# Reshaping a minibinder against a fungal CoA-binding domain

A tyrosine is the landmark of this site, set among prolines, glycine-rich loops and a few charged side chains. It belongs to the target, a CoA-binding domain-containing protein from sordariomyceta, and the binder is a 69-residue helical miniprotein. All structures and binding effects here are computed predictions, not measurements.

Target: MATKTGEAAARAFFAIPAFAVVGASNDPSKYGNKIFAWYLSESLPVTPINPTAATITALSADHPAVKSLSALPSPKTTAVSIITPPKITQKVLEEAKGLGVPAVWLQPGTFDGDVMAYARENFGVAVGGEGGGGSEGWCVLVDGEAALAGRGKL

Starting binder: SLLAAAYFAARKIMYSLYQQFDVKQEELEEAKEAGEDDEEIEEIEGELEILEILMAEGEPIYEALAALQ

Predicted structure:
Amino acid sequence: MATKTGEAAARAFFAIPAFAVVGASNDPSKYGNKIFAWYLSESLPVTPINPTAATITALSADHPAVKSLSALPSPKTTAVSIITPPKITQKVLEEAKGLGVPAVWLQPGTFDGDVMAYARENFGVAVGGEGGGGSEGWCVLVDGEAALAGRGKL
Amino acid sequence: SLLAAAYFAARKIMYSLYQQFDVKQEELEEAKEAGEDDEEIEEIEGELEILEILMAEGEPIYEALAALQ
Repeated sequence: MATKTGEAAARAFFAIPAFAVVGASNDPSKYGNKIFAWYLSESLPVTPINPTAATITALSADHPAVKSLSALPSPKTTAVSIITPPKITQKVLEEAKGLGVPAVWLQPGTFDGDVMAYARENFGVAVGGEGGGGSEGWCVLVDGEAALAGRGKL
Repeated sequence: SLLAAAYFAARKIMYSLYQQFDVKQEELEEAKEAGEDDEEIEEIEGELEILEILMAEGEPIYEALAALQ
């Protein structure tokens, strides 16, 4: 069965009821902070994942973080946004597959060809890379509002 | 309009480059902390230099299109 990609995958990603951000950061200049803040600004239920920080500060508030995907209460109903270097992304995808995570979104810079192939082979919904709404990749800061609206809100 | 389509295309490209740069910087920091060899460090640094060039070339175009919106 072919994995959903592009616009269809982006819409399917936001149909999942809960979200997580792997690579969430306390540094507001980093995209790990900006991506997490975007989920908060859209009032989406989101858990920041960071292996060392107990809280992530975003939108002028502290939010509890968890160390890994295995600490999520319901991984099988959580869509995962990833903003990590490719070697880390590969490990995150392997963990996510083992937990039954239904959907992943790979931000620009988080994958090479092997990582993206793994995502497409192992997840029914994998957002990122070629064939997206932009030739350079898929980003929730650019594409997220339209994808979220497309899940049935408009 | 054609100008709006060009703006959104440029915006997607620039946000992609910014995030690639951000993630590659983290990759460099991790490689240095792990004590990776000089060859690996130099490869990552070369990739960062390419991204800096692409960002410098793309930003004036993106800013000009943004000003027309």

The binder's first helix lies across the site. Its Lys12 and Tyr15 meet target Val142, its Tyr18, Gln19 and Asp22 surround target Tyr31, and its Val23 rests against target Ile83, Pro85 and Gly109. Every swap is in the binder, and each mutant builds on the best design so far.

## Glutamine 19 to arginine, aspartate 22 to leucine, glutamate 27 to arginine

This mutant is predicted to bind far worse, with no reliable placement. Gln19 and Asp22 normally hydrogen-bond to target Gln107 and the Tyr31 backbone, so losing them may matter, though no swap is isolated.

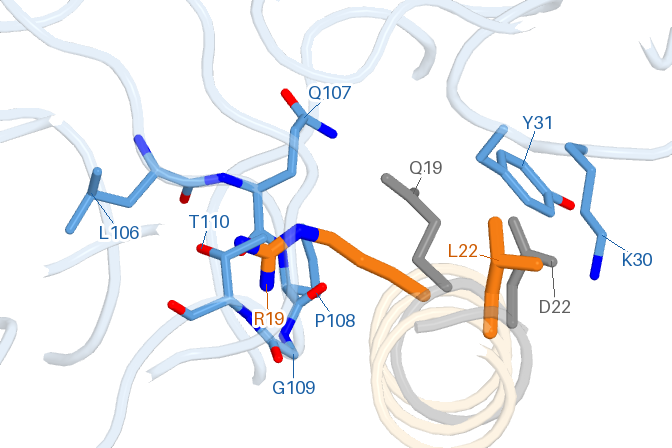
Glutamine 19 to arginine and aspartate 22 to leucine, overlaid on the earlier pose near target Tyr31 and Gln107, with old side chains gray, new ones orange and the target blue. These views use one predicted model apiece and draw its polar contacts as dashes; the description keeps to bonds found in a majority of the models.

## Lysine 12 to glutamate, tyrosine 18 to proline

The modelled interaction suffers badly, leaving no trustworthy complex. Glutamate reverses the charge that pairs with target Asp143, while proline removes a ring from target Tyr31 and probably disrupts the helix.

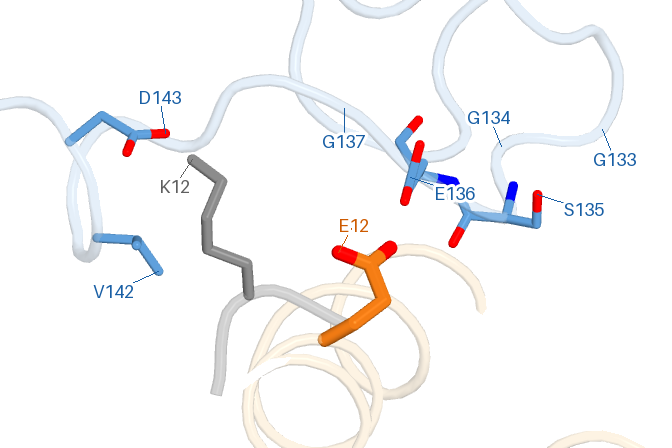
Lysine 12 to glutamate beside target Val142 and Asp143.

## Lysine 12 to asparagine, glutamate 27 to arginine, glutamate 30 to glutamine

Much predicted affinity is lost. Short, neutral Asn12 gives up the salt bridge to target Asp143, and Arg27 brings positive charge near target Lys87. Binder Asp22 also loses its pairing with target Lys30, so electrostatics is a plausible cause.

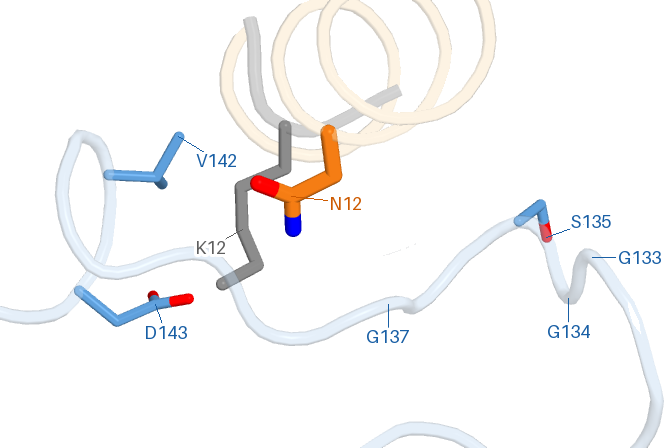
Lysine 12 to asparagine near target Gly133, Val142 and Asp143.

## Tyrosine 15 to arginine, valine 23 to leucine

Against the best design so far, this mutant loses heavily on predicted affinity, and its position is uncertain. Arginine may suit the nonpolar target Leu141 and Val142 poorly, and leucine may crowd valine's spot.

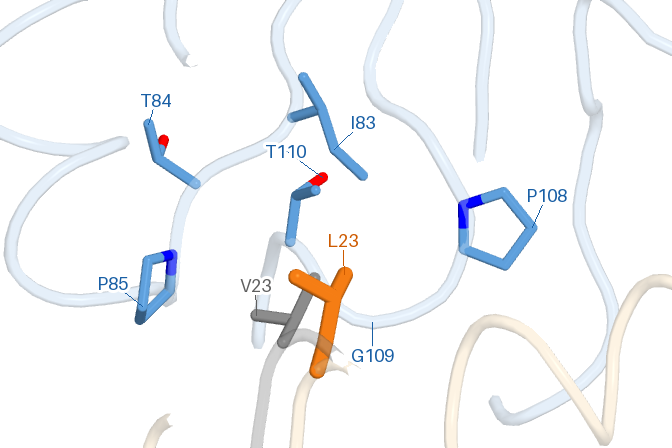
Valine 23 to leucine among target Ile83, Pro85 and Gly109.

## Glutamine 20 to histidine, aspartate 22 to glutamine, glutamate 30 to valine

Predicted binding holds steady, and the swaps are not kept. His20 still touches target Gly109. Gln22 lacks the salt bridge to target Lys30 but hydrogen-bonds to the backbone of target Ser29 and Tyr31, suggesting that charge is optional here.

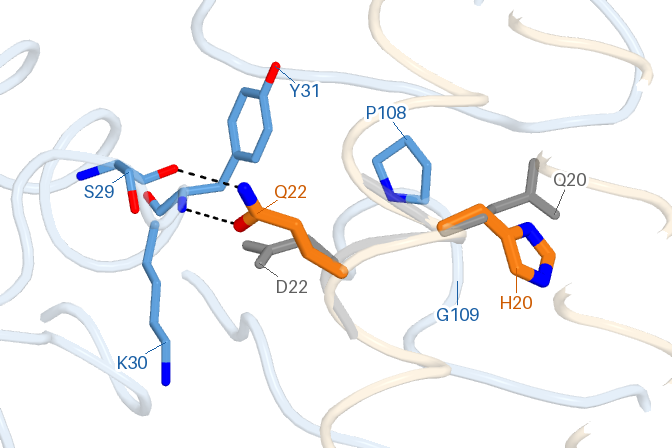
Aspartate 22 to glutamine and glutamine 20 to histidine with target Ser29, Tyr31 and Gly109.

## Aspartate 22 to tryptophan

The mutant is expected to bind far worse and finds no convincing fit. A bulky ring cannot accept hydrogen bonds as aspartate does, which probably costs it the hold on the target Tyr31 backbone.

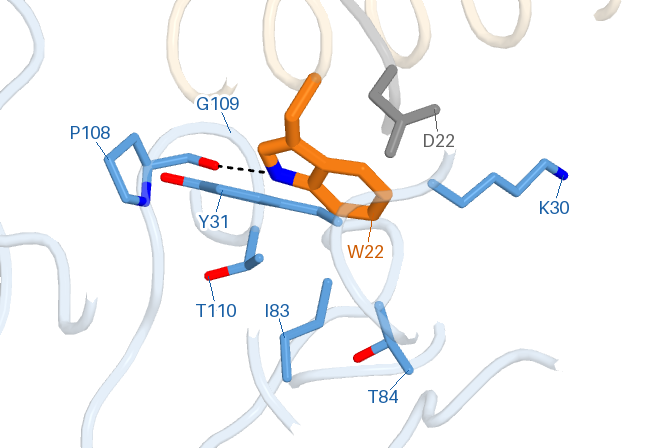
Aspartate 22 to tryptophan near target Lys30, Tyr31 and Ile83.

## Tyrosine 15 to tryptophan, glutamine 19 to glutamate, aspartate 22 to serine

The predicted interaction suffers severely, with no dependable geometry. Tryptophan could crowd target Leu141, glutamate could bury a charge against target Pro108, or serine could fall short of the target Tyr31 backbone.

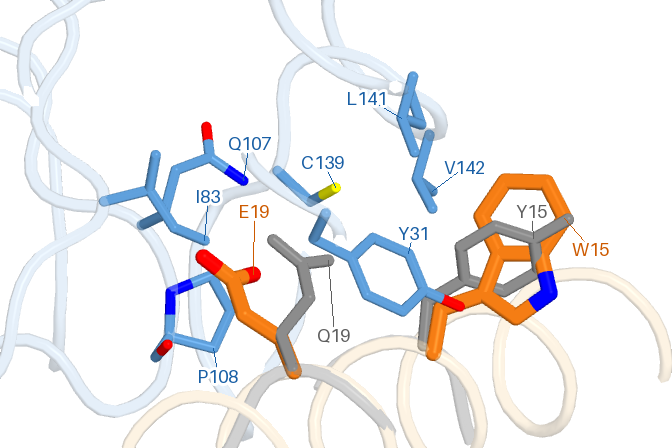
Glutamine 19 to glutamate and tyrosine 15 to tryptophan, overlaid on the earlier pose by target Tyr31, Pro108 and Leu141.

## Valine 23 to alanine

This swap alone costs a great deal of predicted affinity, and the binder no longer docks convincingly. Alanine presumably leaves unfilled the space that valine occupies between target Ile83, Pro85 and Gly109.

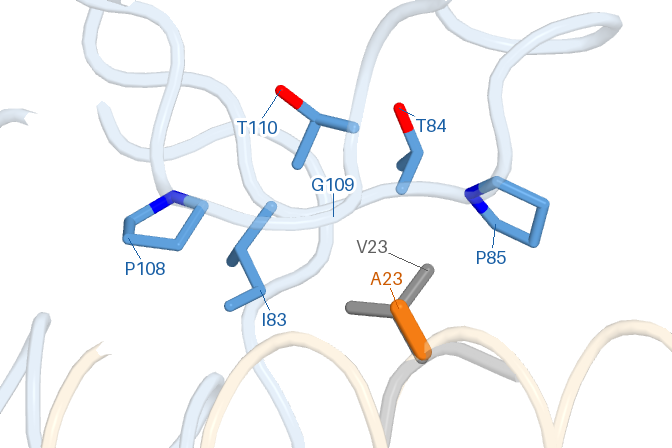
Valine 23 to alanine, overlaid on the earlier pose by target Ile83, Pro85 and Gly109.

## Aspartate 22 to glutamate

This mutant wins on predicted affinity and is carried forward. Glu22 still lies against target Lys30 and Tyr31 and keeps the backbone hydrogen bond, although the salt bridge goes. Its extra carbon may let it reach that backbone more comfortably.

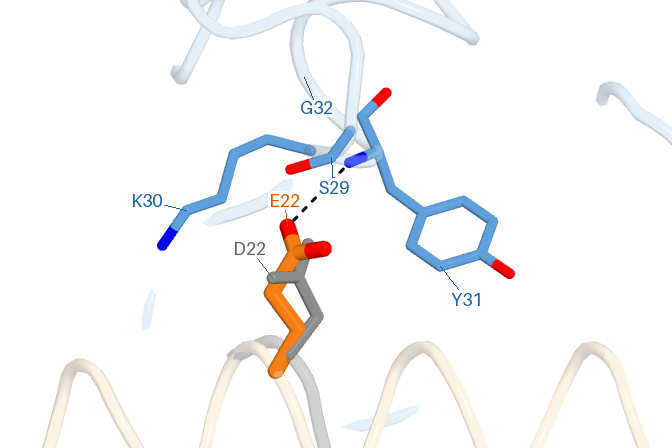
Aspartate 22 to glutamate beside target Lys30 and Tyr31.

## Tyrosine 15 to histidine, glutamate 22 to aspartate, valine 23 to arginine

Predicted binding deteriorates sharply, and no clear arrangement emerges. Besides undoing the previous gain, the mutant offers target Leu141 a smaller, more polar ring and puts a long, charged side chain in valine's nonpolar seat, probably a poor match.

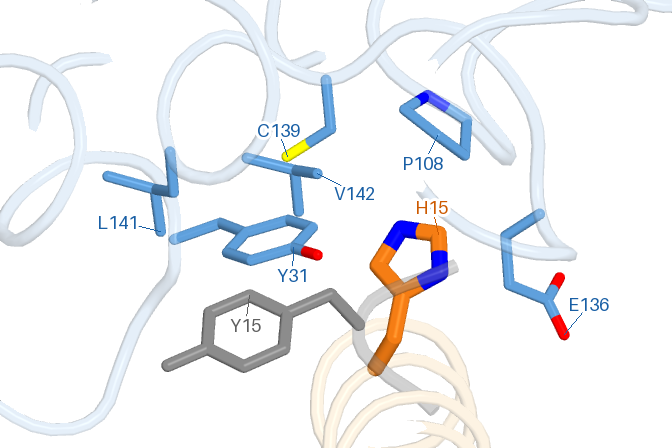
Tyrosine 15 to histidine near target Leu141 and Val142.

## Glutamine 20 to methionine, glutamate 27 to valine, glutamate 40 to arginine

This mutant is predicted to bind about the same and is set aside. Met20 keeps glutamine's contacts with target Pro108 and Gly109. Arg40 drops the salt bridge to target Lys87, but binder Glu36 picks it up, perhaps compensating.

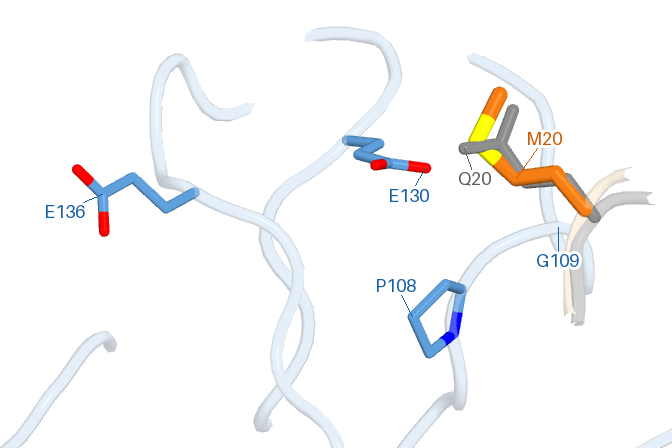
Glutamine 20 to methionine by target Pro108 and Gly109.

## Glutamine 20 to tryptophan, glutamate 22 to tyrosine, glutamate 26 to isoleucine

The computed interaction suffers greatly, and the binder cannot be placed reliably. Losing Glu22's hydrogen bond to target Tyr31 may contribute, as may added bulk beside target Pro108.

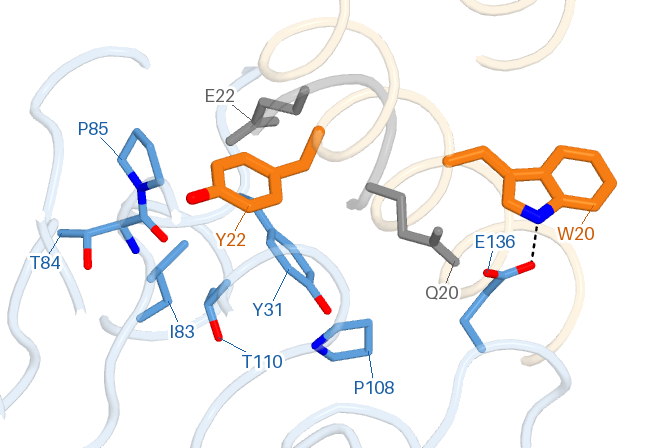
Glutamate 22 to tyrosine and glutamine 20 to tryptophan near target Tyr31, Ile83 and Pro108.

## Glutamine 20 to arginine, glutamate 27 to aspartate

Predicted affinity is neither gained nor lost, so neither swap stays. Arg20 adds a salt bridge to target Glu136, while position 27 still only grazes target Pro85 and Pro86. The contacts don't explain why no gain follows.

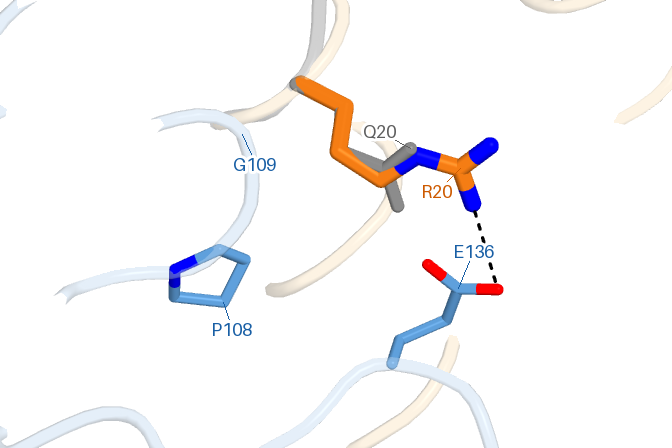
Glutamine 20 to arginine with target Pro108, Gly109 and Glu136.

## Serine 16 to leucine, glutamate 27 to glutamine

This mutant loses on predicted affinity. Leu16 reaches beyond target Pro108 to Glu136 and Gly137, and Gln27 settles against target Pro85 and Pro86. Contact increases, so the loss has no obvious explanation.

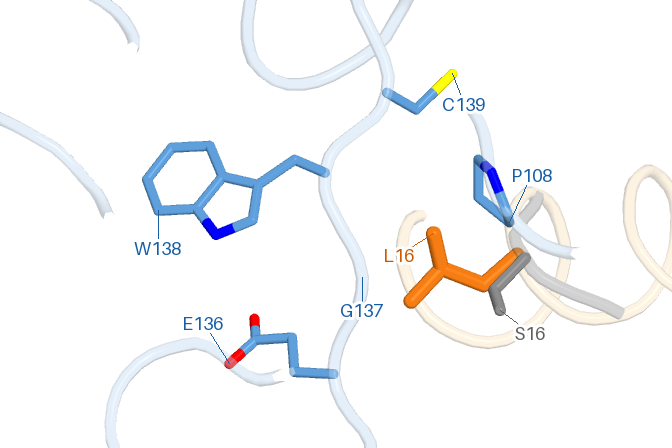
Serine 16 to leucine near target Pro108, Glu136 and Gly137.

## Isoleucine 13 to arginine, glutamine 19 to isoleucine

Predicted binding improves, and both swaps are kept. Ile19 gives up the hydrogen bond to target Gln107 but adds target Cys139 to its contacts with Tyr31 and Pro108. Arg13 only brushes target Ser135. Better nonpolar packing is a reasonable guess, though neither swap is tested alone.

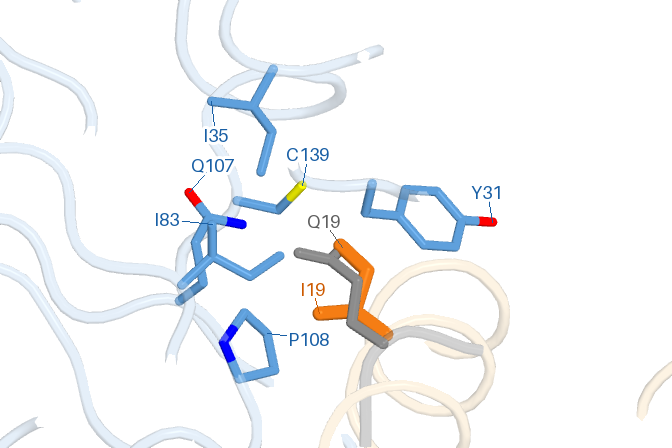
Glutamine 19 to isoleucine among target Tyr31, Pro108 and Cys139.

## Serine 16 to tryptophan, glutamate 30 to valine

The modelled interface binds much as before, and the mutant is dropped. Trp16 adds packing against target Glu136, while Val30 loosens contact with target Ile88 and binder Val23 slips off target Pro85. These effects may cancel.

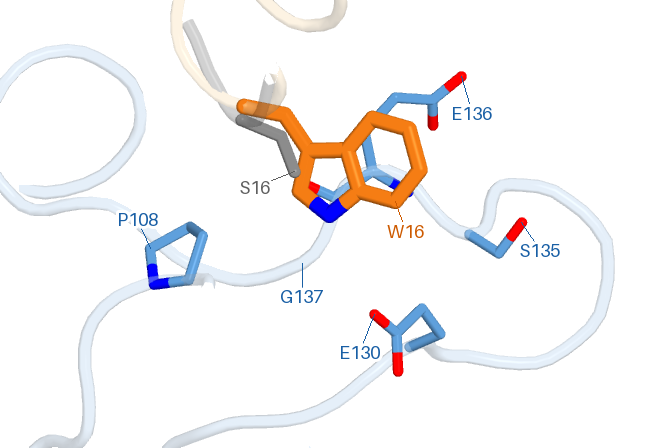
Serine 16 to tryptophan beside target Pro108 and Glu136.

## Lysine 12 to arginine, glutamate 22 to tyrosine, proline 60 to lysine

The predicted interaction suffers. Arg12 keeps the salt bridge to target Asp143 but no longer leans on target Glu136, and position 60 stays off the interface. Tyr22 reaches target Ile83 yet loses the hydrogen bond to the target Tyr31 backbone, again a possible cause.

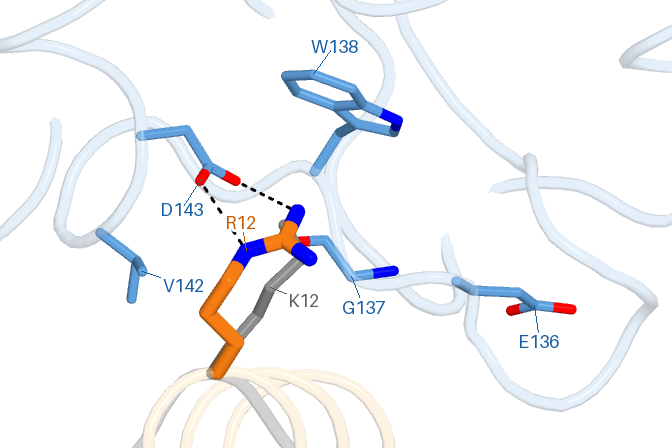
Lysine 12 to arginine near target Gly137, Val142 and Asp143.

## Tyrosine 18 to tryptophan, glutamine 20 to arginine, aspartate 37 to serine

Predicted affinity is gained, and all three swaps stay. Trp18 offers target Tyr31 a broader ring, and binder Arg20 and Arg13 both pair with target Glu136. Ser37, in the loop, makes no lasting contact. Arg20 brings no net gain in its earlier setting, so the credit cannot simply go there.

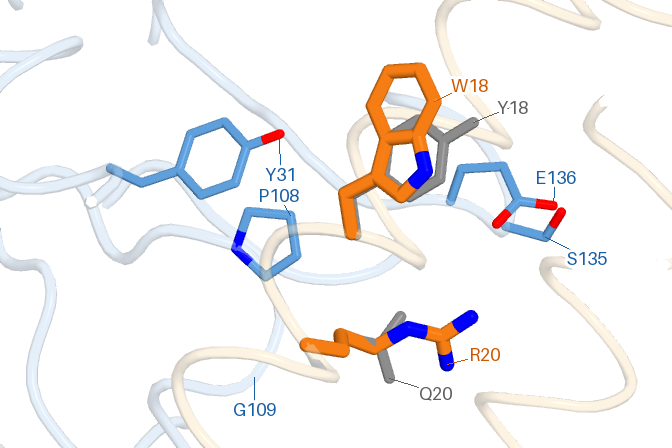
Glutamine 20 to arginine and tyrosine 18 to tryptophan with target Tyr31, Pro108 and Glu136.

## The resulting design and what this target wants

That last mutant is the best overall, with predicted binding far better than the start. Its new residues are Arg13, Trp18, Ile19, Arg20, Glu22 and Ser37.

Final binder: SLLAAAYFAARKRMYSLWIRFEVKQEELEEAKEAGESDEEIEEIEGELEILEILMAEGEPIYEALAALQ

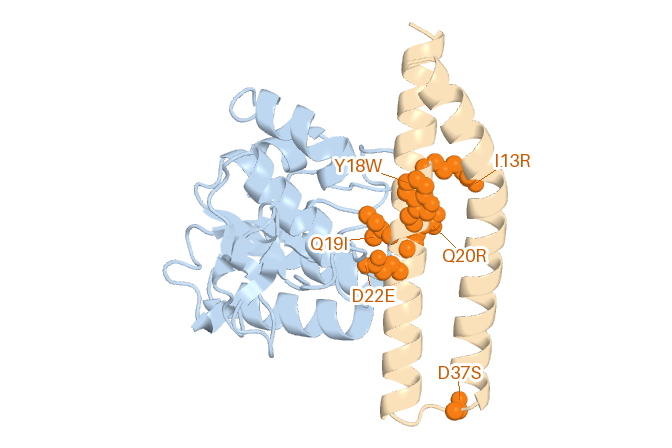
The final complex, with the target pale blue, the binder pale orange and changed side chains as orange spheres.

The predictions favor a helix with a nonpolar center: Tyr15 against target Leu141 and Val142, an aromatic ring at 18 and isoleucine at 19 around target Tyr31, and valine at 23 beside target Ile83. Binder position 22 does best with a hydrogen-bond acceptor for the target Tyr31 backbone, preferably glutamate. The evidence is cleanest at 22 and 23, the only positions swapped alone.

Around that center, the predictions favor complementary charges: binder Lys12 for target Asp143, arginines at 13 and 20 for target Glu136, and glutamates at 36 or 40 for target Lys87. Binder positions 20 and 30 tolerate some variety.

They disfavor alanine at 23 and tryptophan at 22. With less certainty, because the swaps come in groups, they also argue against enlarging 23, charging 19, removing the positive charge at 12, placing arginine at 27 or putting proline in the binding helix.